The target is a spore coat protein from Eubacteriales, possibly a single domain of it.

Target sequence: MHNQNEIKKILDQGMVSRSIIESKVAMRKCQLYSQMAQDKEVKDFFQKQASSMKGVIDYFQDKLSM

Starting binder sequence: MSKQKKFLIEPLETYLEMQALFARIIKFLKKTDKKKAENIKELQKESRDIFKDVIKKVGFDDADEFIEIIDEAYDEVKEEIE

Here is the predicted structure of the unmutated complex.
Amino acid sequence: MHNQNEIKKILDQGMVSRSIIESKVAMRKCQLYSQMAQDKEVKDFFQKQASSMKGVIDYFQDKLSM
Amino acid sequence: MSKQKKFLIEPLETYLEMQALFARIIKFLKKTDKKKAENIKELQKESRDIFKDVIKKVGFDDADEFIEIIDEAYDEVKEEIE
């Protein structure tokens, strides 16, 4: 039987991995939308959203290497 | 129906998914990295504010409907964060 600390660690690792995967998907979608958009303001918005997702990915990838 | 309205449906769905993602990450980080949680809260609010502003500035058909959806999604997931 796993103790509560081991269960919490497993759930935290699952949350981190899910966050990386979901953020990568969102980032790639935003990069696509930025390429497809005709309006500069829309392009800039999705470029910023993609950059935000990259920051999330990098943060959580650093947590996994710890 | 204009091409601009069709173009926005999939990006809007992605925004909704991102709002839910932000909320889950913020809730997780409140316990382990409060400073990062606050930074991501700022990203979440910024995403809402800028997306609304872009919708208004470009003048998309049915802009008011899109803006309402953008705000409702933010408000709904913000309640989840507490």

Every structure here is computed, and every gain, loss or lack of change is a prediction rather than a measurement.

The first design takes the starting binder as its template and changes Leu21 to Lys. This leucine, on the binder's first helix, rests against the target's Glu22 and Ser23. The modelled interface deteriorates sharply, and the binder can no longer be placed with confidence. A lysine might seem a good partner for Glu22, but the site probably needs a compact, nonpolar side chain more than a charge.

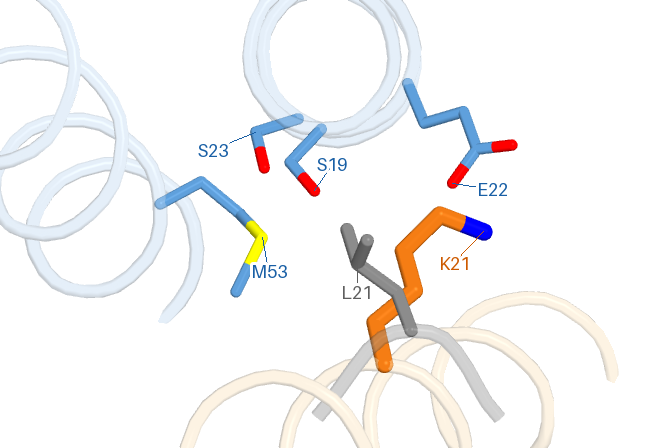
Leu21 to Lys near the target's Ser19, Glu22, Ser23 and Met53, with the old side chain in gray, the new one in orange and target residues in blue. These views use one predicted model apiece and draw its polar contacts as dashes; the discussion ignores those that don't recur across predictions.

Next door, the binder's Phe22 lies against the target's Met53. With Phe22 to Thr, the modelled interface improves, and this design becomes the template. Threonine only grazes Met53, and the binder's Glu46 and Ile50 lose their packing against the target's Lys48. The contacts don't explain the gain, though the ring may have been too bulky here.

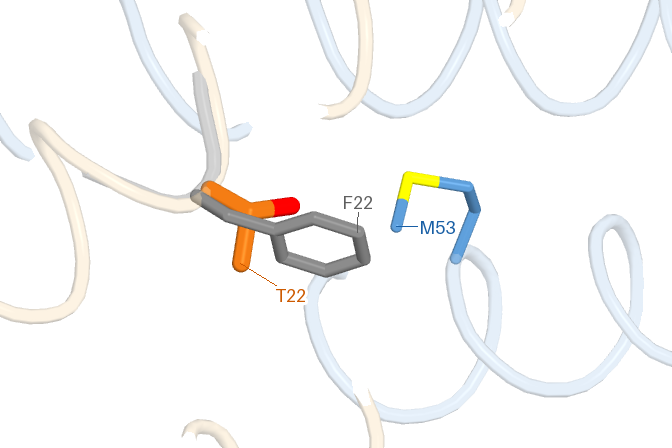
Phe22 to Thr beside the target's Met53.

Thr32, in the loop after the binder's first helix, has no lasting contact with the target. Changing Thr32 to Arg improves the modelled interface, so the arginine joins Thr22 in the template. It forms a salt bridge with the target's Asp12. A long, positively charged side chain can apparently reach an acid that threonine left unpaired.

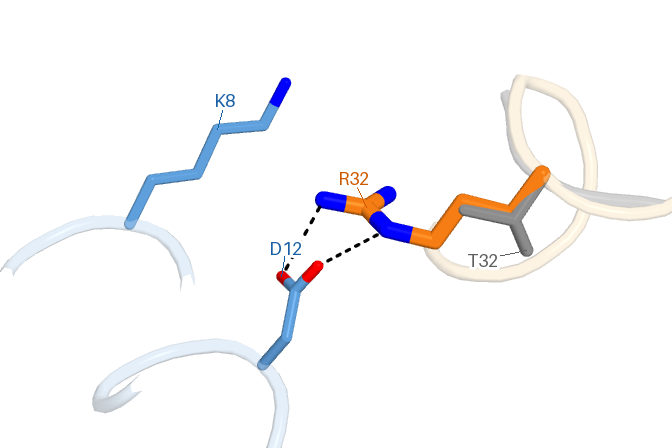
Thr32 to Arg, with the target's Lys8 and Asp12.

On the binder's second helix, Ser47 brushes the target's Phe45 and Gln49. The mutation Ser47 to Thr makes the modelled interface deteriorate. Threonine sits against both residues and hydrogen-bonds to Gln49, but the binder's Tyr15 loses the target's Phe45, and its Phe51 loses the target's Phe46. The added methyl group may buy local contact at the expense of nearby aromatic packing.

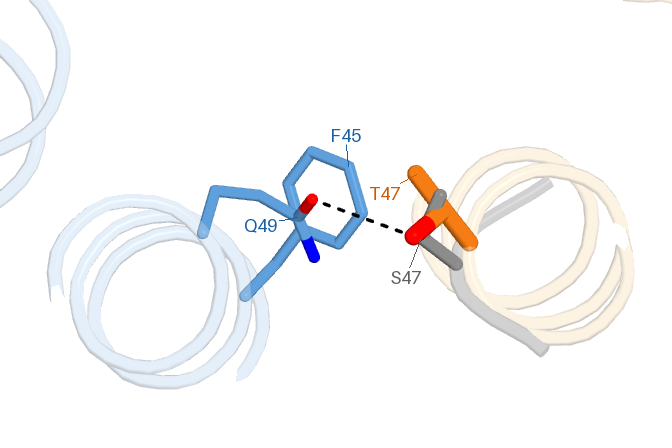
Ser47 to Thr next to the target's Phe45 and Gln49.

Back in the binder's loop, Asp33 hydrogen-bonds to the target's Tyr59. When the design changes Asp33 to Gln, the modelled interface deteriorates badly, leaving no reliable bound arrangement. Glutamine can also form hydrogen bonds, but it is longer and neutral, so aspartate's short reach or its charge is probably what counts.

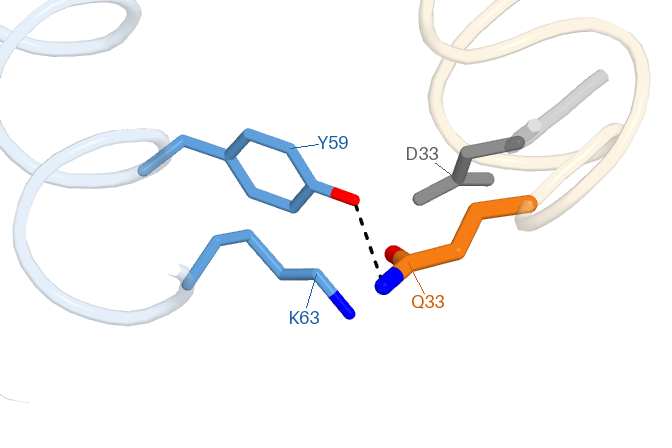
Asp33 to Gln, with the target's Tyr59 and Lys63.

The same target tyrosine also touches Lys36, on the binder's second helix. Lys36 to Leu brings a large deterioration in the modelled interface. Leucine still meets Tyr59, while farther away the binder's Leu21 slips off the target's Ser23. That small shift hardly accounts for the loss, although a flexible, charged side chain may suit this spot better than a branched, oily one.

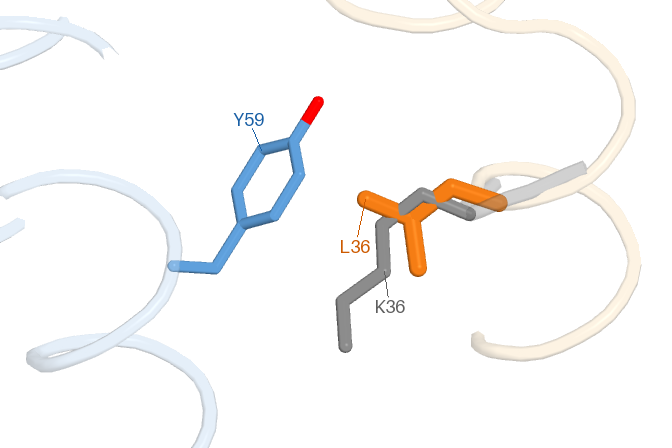
Lys36 to Leu against the target's Tyr59.

The binder's Met18 reaches from the first helix to the target's Ala26, Cys30, Gln49 and Met53. After Met18 to Ser, the modelled interface deteriorates severely, and the binder's position becomes uncertain. Serine is small and polar, and would likely leave a gap where methionine fills a mostly nonpolar hollow.

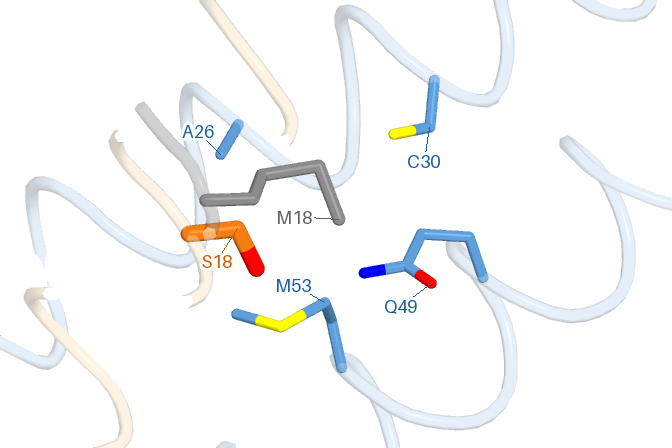
Met18 to Ser among the target's Ala26, Cys30, Gln49 and Met53.

The next design changes Phe51 to Tyr, on the binder's second helix, where the original ring meets the target's Phe45 and Phe46. The modelled interface deteriorates steeply. Tyrosine keeps only the contact with Phe45. Its hydroxyl is the sole chemical difference, and this greasy patch probably offers it too little room or no hydrogen-bond partner.

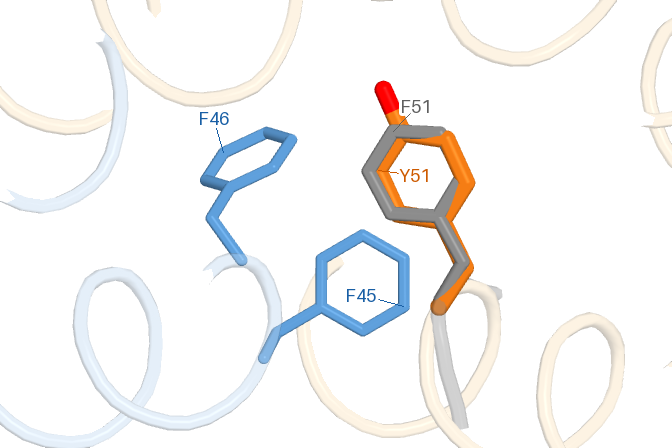
Phe51 to Tyr beside the target's Phe45 and Phe46.

Near the end of the binder's first helix, Phe28 spreads across the target's Asp12, Met15, Val16 and Phe60. Under Phe28 to Asn, the modelled interface deteriorates greatly, and no dependable complex emerges. A small polar amide presumably cannot cover the nonpolar surface that the ring shielded from water.

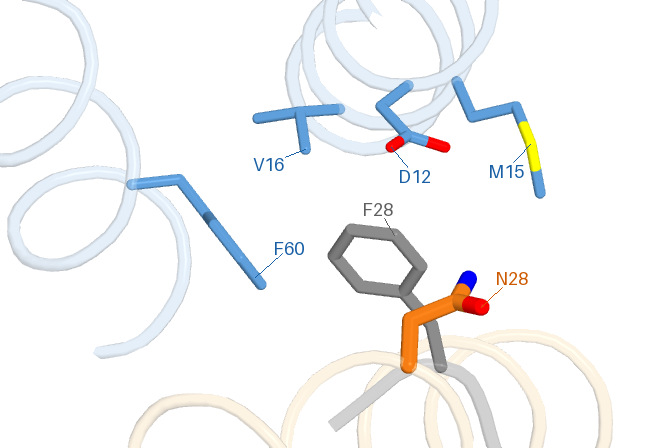
Phe28 to Asn, with the target's Asp12, Met15, Val16 and Phe60.

Toward the other end of that helix, the binder's Pro11 nestles against the target's Tyr33 and Phe46. Pro11 to Leu causes the modelled interface to deteriorate markedly, with no trustworthy placement of the binder. Both residues are nonpolar, which suggests that the site depends on proline's ring shape or its effect on the backbone.

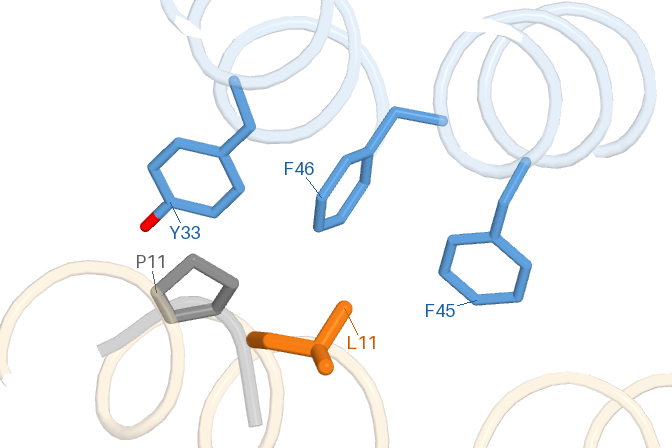
Pro11 to Leu near the target's Tyr33, Phe45 and Phe46.

Another design returns to the binder residue that touches the target's Phe45 and Phe46, this time with Phe51 to Leu. The modelled interface holds about level, and the template keeps its phenylalanine. Leucine reaches only Phe45, but the binder's Phe7 trades the target's Ala37 for Phe46. The binder's Lys5 also gains a salt bridge to the target's Asp39, and its Arg24 settles against the target's Met15. Since leucine and tyrosine both lose Phe46, that loss alone seems an unlikely explanation for the tyrosine result.

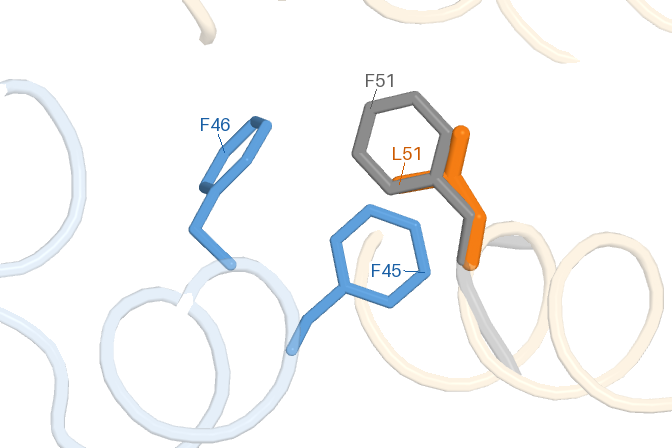
Phe51 to Leu beside the target's Phe45 and Phe46.

Pro11 to Val puts a smaller branched residue in the binder position that faces the target's Tyr33 and Phe46. The modelled interface deteriorates heavily. Valine retains both contacts, yet the binder's Phe7 loses the target's Ala37 and its Val54 loses the target's Glu41. Proline may therefore help set how the surrounding binder sits on the target.

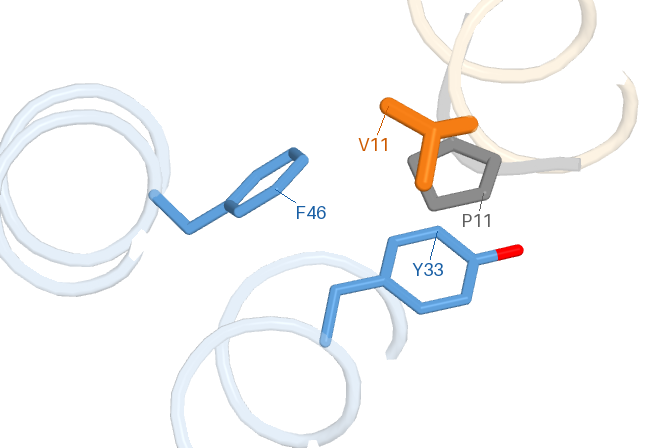
Pro11 to Val against the target's Tyr33 and Phe46.

Glu17, on the binder's first helix, makes a salt bridge with the target's Lys29. With Glu17 to Ala, the modelled interface is essentially unchanged, and the mutation is not carried forward. Alanine has no steady partner, while the binder's Arg24 picks up the target's Met15. The bridge appears dispensable, perhaps because water competes well for both charges.

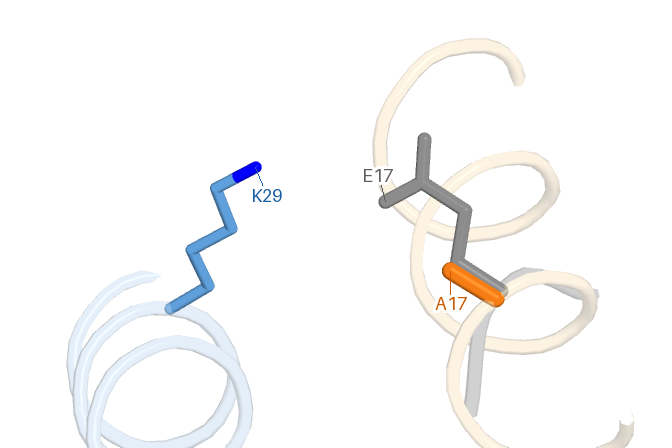
Glu17 to Ala opposite the target's Lys29.

One design combines Ser47 to Thr with Val58 to Leu, both on the binder's second helix. The serine lightly touches the target's Phe45 and Gln49, and the valine contacts its Asp39. The modelled interface comes out much the same, so the template stands. Thr47 presses on Phe45 and Gln49, and Leu58 adds the target's Val42. The binder's Tyr15 again loses Phe45, and its Arg24 gains the target's Met15. Because Thr47 alone was unfavorable, the leucine may be offsetting its cost.

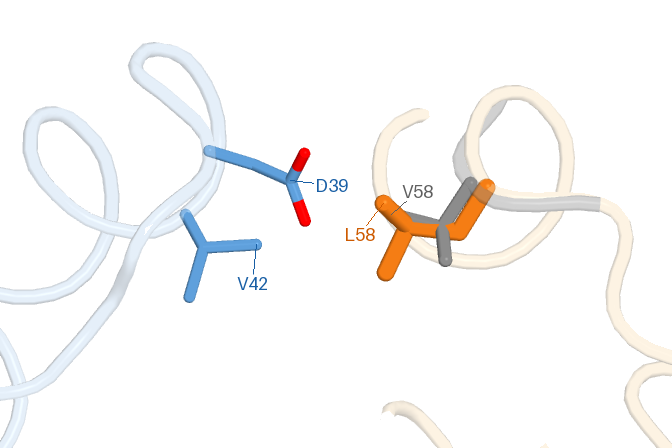
Val58 to Leu, one of this design's two mutations, with the target's Asp39 and Val42.

Pro11 to Val is then paired with Phe51 to Ile. In the template, these binder residues share the target's Phe46, with the proline also touching Tyr33 and the phenylalanine Phe45. The modelled interface deteriorates drastically, and the binder finds no convincing position. Val11 was already very costly on its own, so this says little about isoleucine.

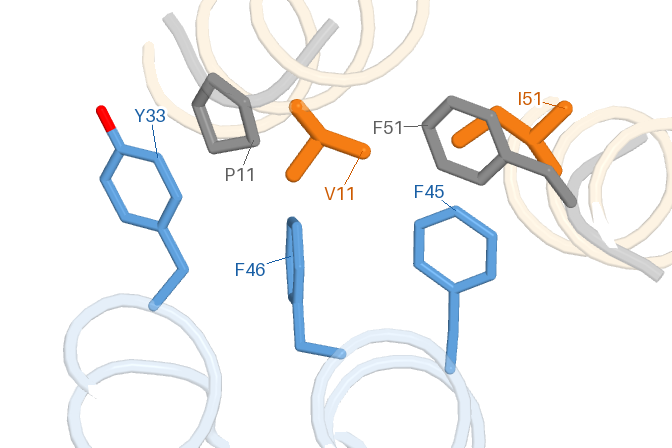
Pro11 to Val and Phe51 to Ile around the target's Tyr33, Phe45 and Phe46.

Tyr15 to Phe, on the binder's first helix, is tried together with Val58 to Leu. The tyrosine rests on the target's Phe45 and the valine on its Asp39. Here the modelled interface improves, and both mutations enter the template. Phe15 keeps Phe45, while Leu58 spans Asp39 and Val42. The binder's Arg24 gains contact with the target's Met15 and a hydrogen bond to its Ser19, though the binder's Lys57 stops packing against the target's Glu41. Shedding a hydroxyl and lengthening a nonpolar side chain could both help, but neither was tested alone.

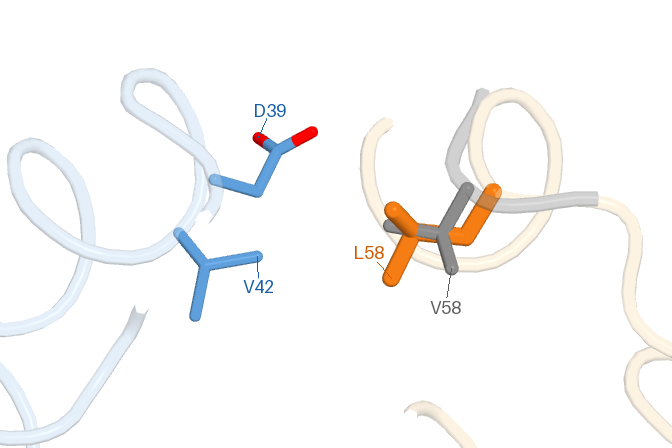
Val58 to Leu, the mutation accompanying Tyr15 to Phe, with the target's Asp39 and Val42.

That design is the best overall. It carries Tyr15 to Phe, Phe22 to Thr, Thr32 to Arg and Val58 to Leu, and its modelled interface is confidently predicted and greatly improved over the start.

Final binder sequence: MSKQKKFLIEPLETFLEMQALTARIIKFLKKRDKKKAENIKELQKESRDIFKDVIKKLGFDDADEFIEIIDEAYDEVKEEIE

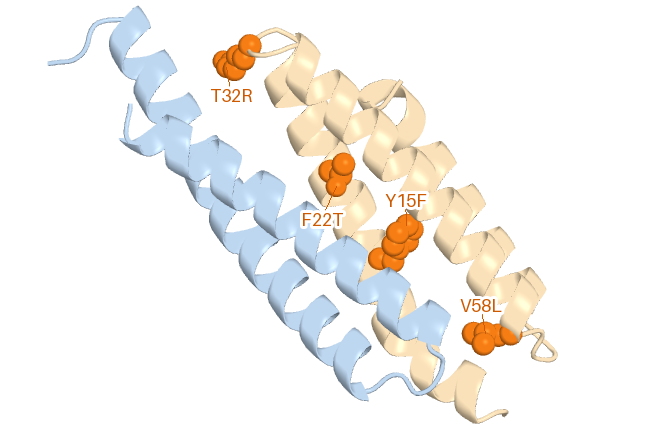
The final complex, with the target in pale blue, the binder in pale orange and the side chains that differ from the start as orange spheres.

Against this target, the predictions favor a binder with well-fitted nonpolar anchors: Pro11 against the target's Tyr33 and Phe46, Met18 among its Ala26, Cys30 and Met53, Leu21 by its Glu22 and Ser23, and Phe28 across its Met15, Val16 and Phe60. Facing the target's Phe45, binder position 51 accepts phenylalanine or leucine, and Phe15 is favored in combination with Leu58, which reaches the target's Val42. At binder position 22, a small threonine is preferred to a ring.

Among polar binder residues, the predictions favor Arg32 for the target's Asp12, and Asp33 and Lys36 around its Tyr59, while Glu17 looks optional. They argue against polar or charged replacements at binder positions 18, 21, 28 and 51, against leucine or valine in place of Pro11, against Gln33 or Leu36, and against Thr47 on its own.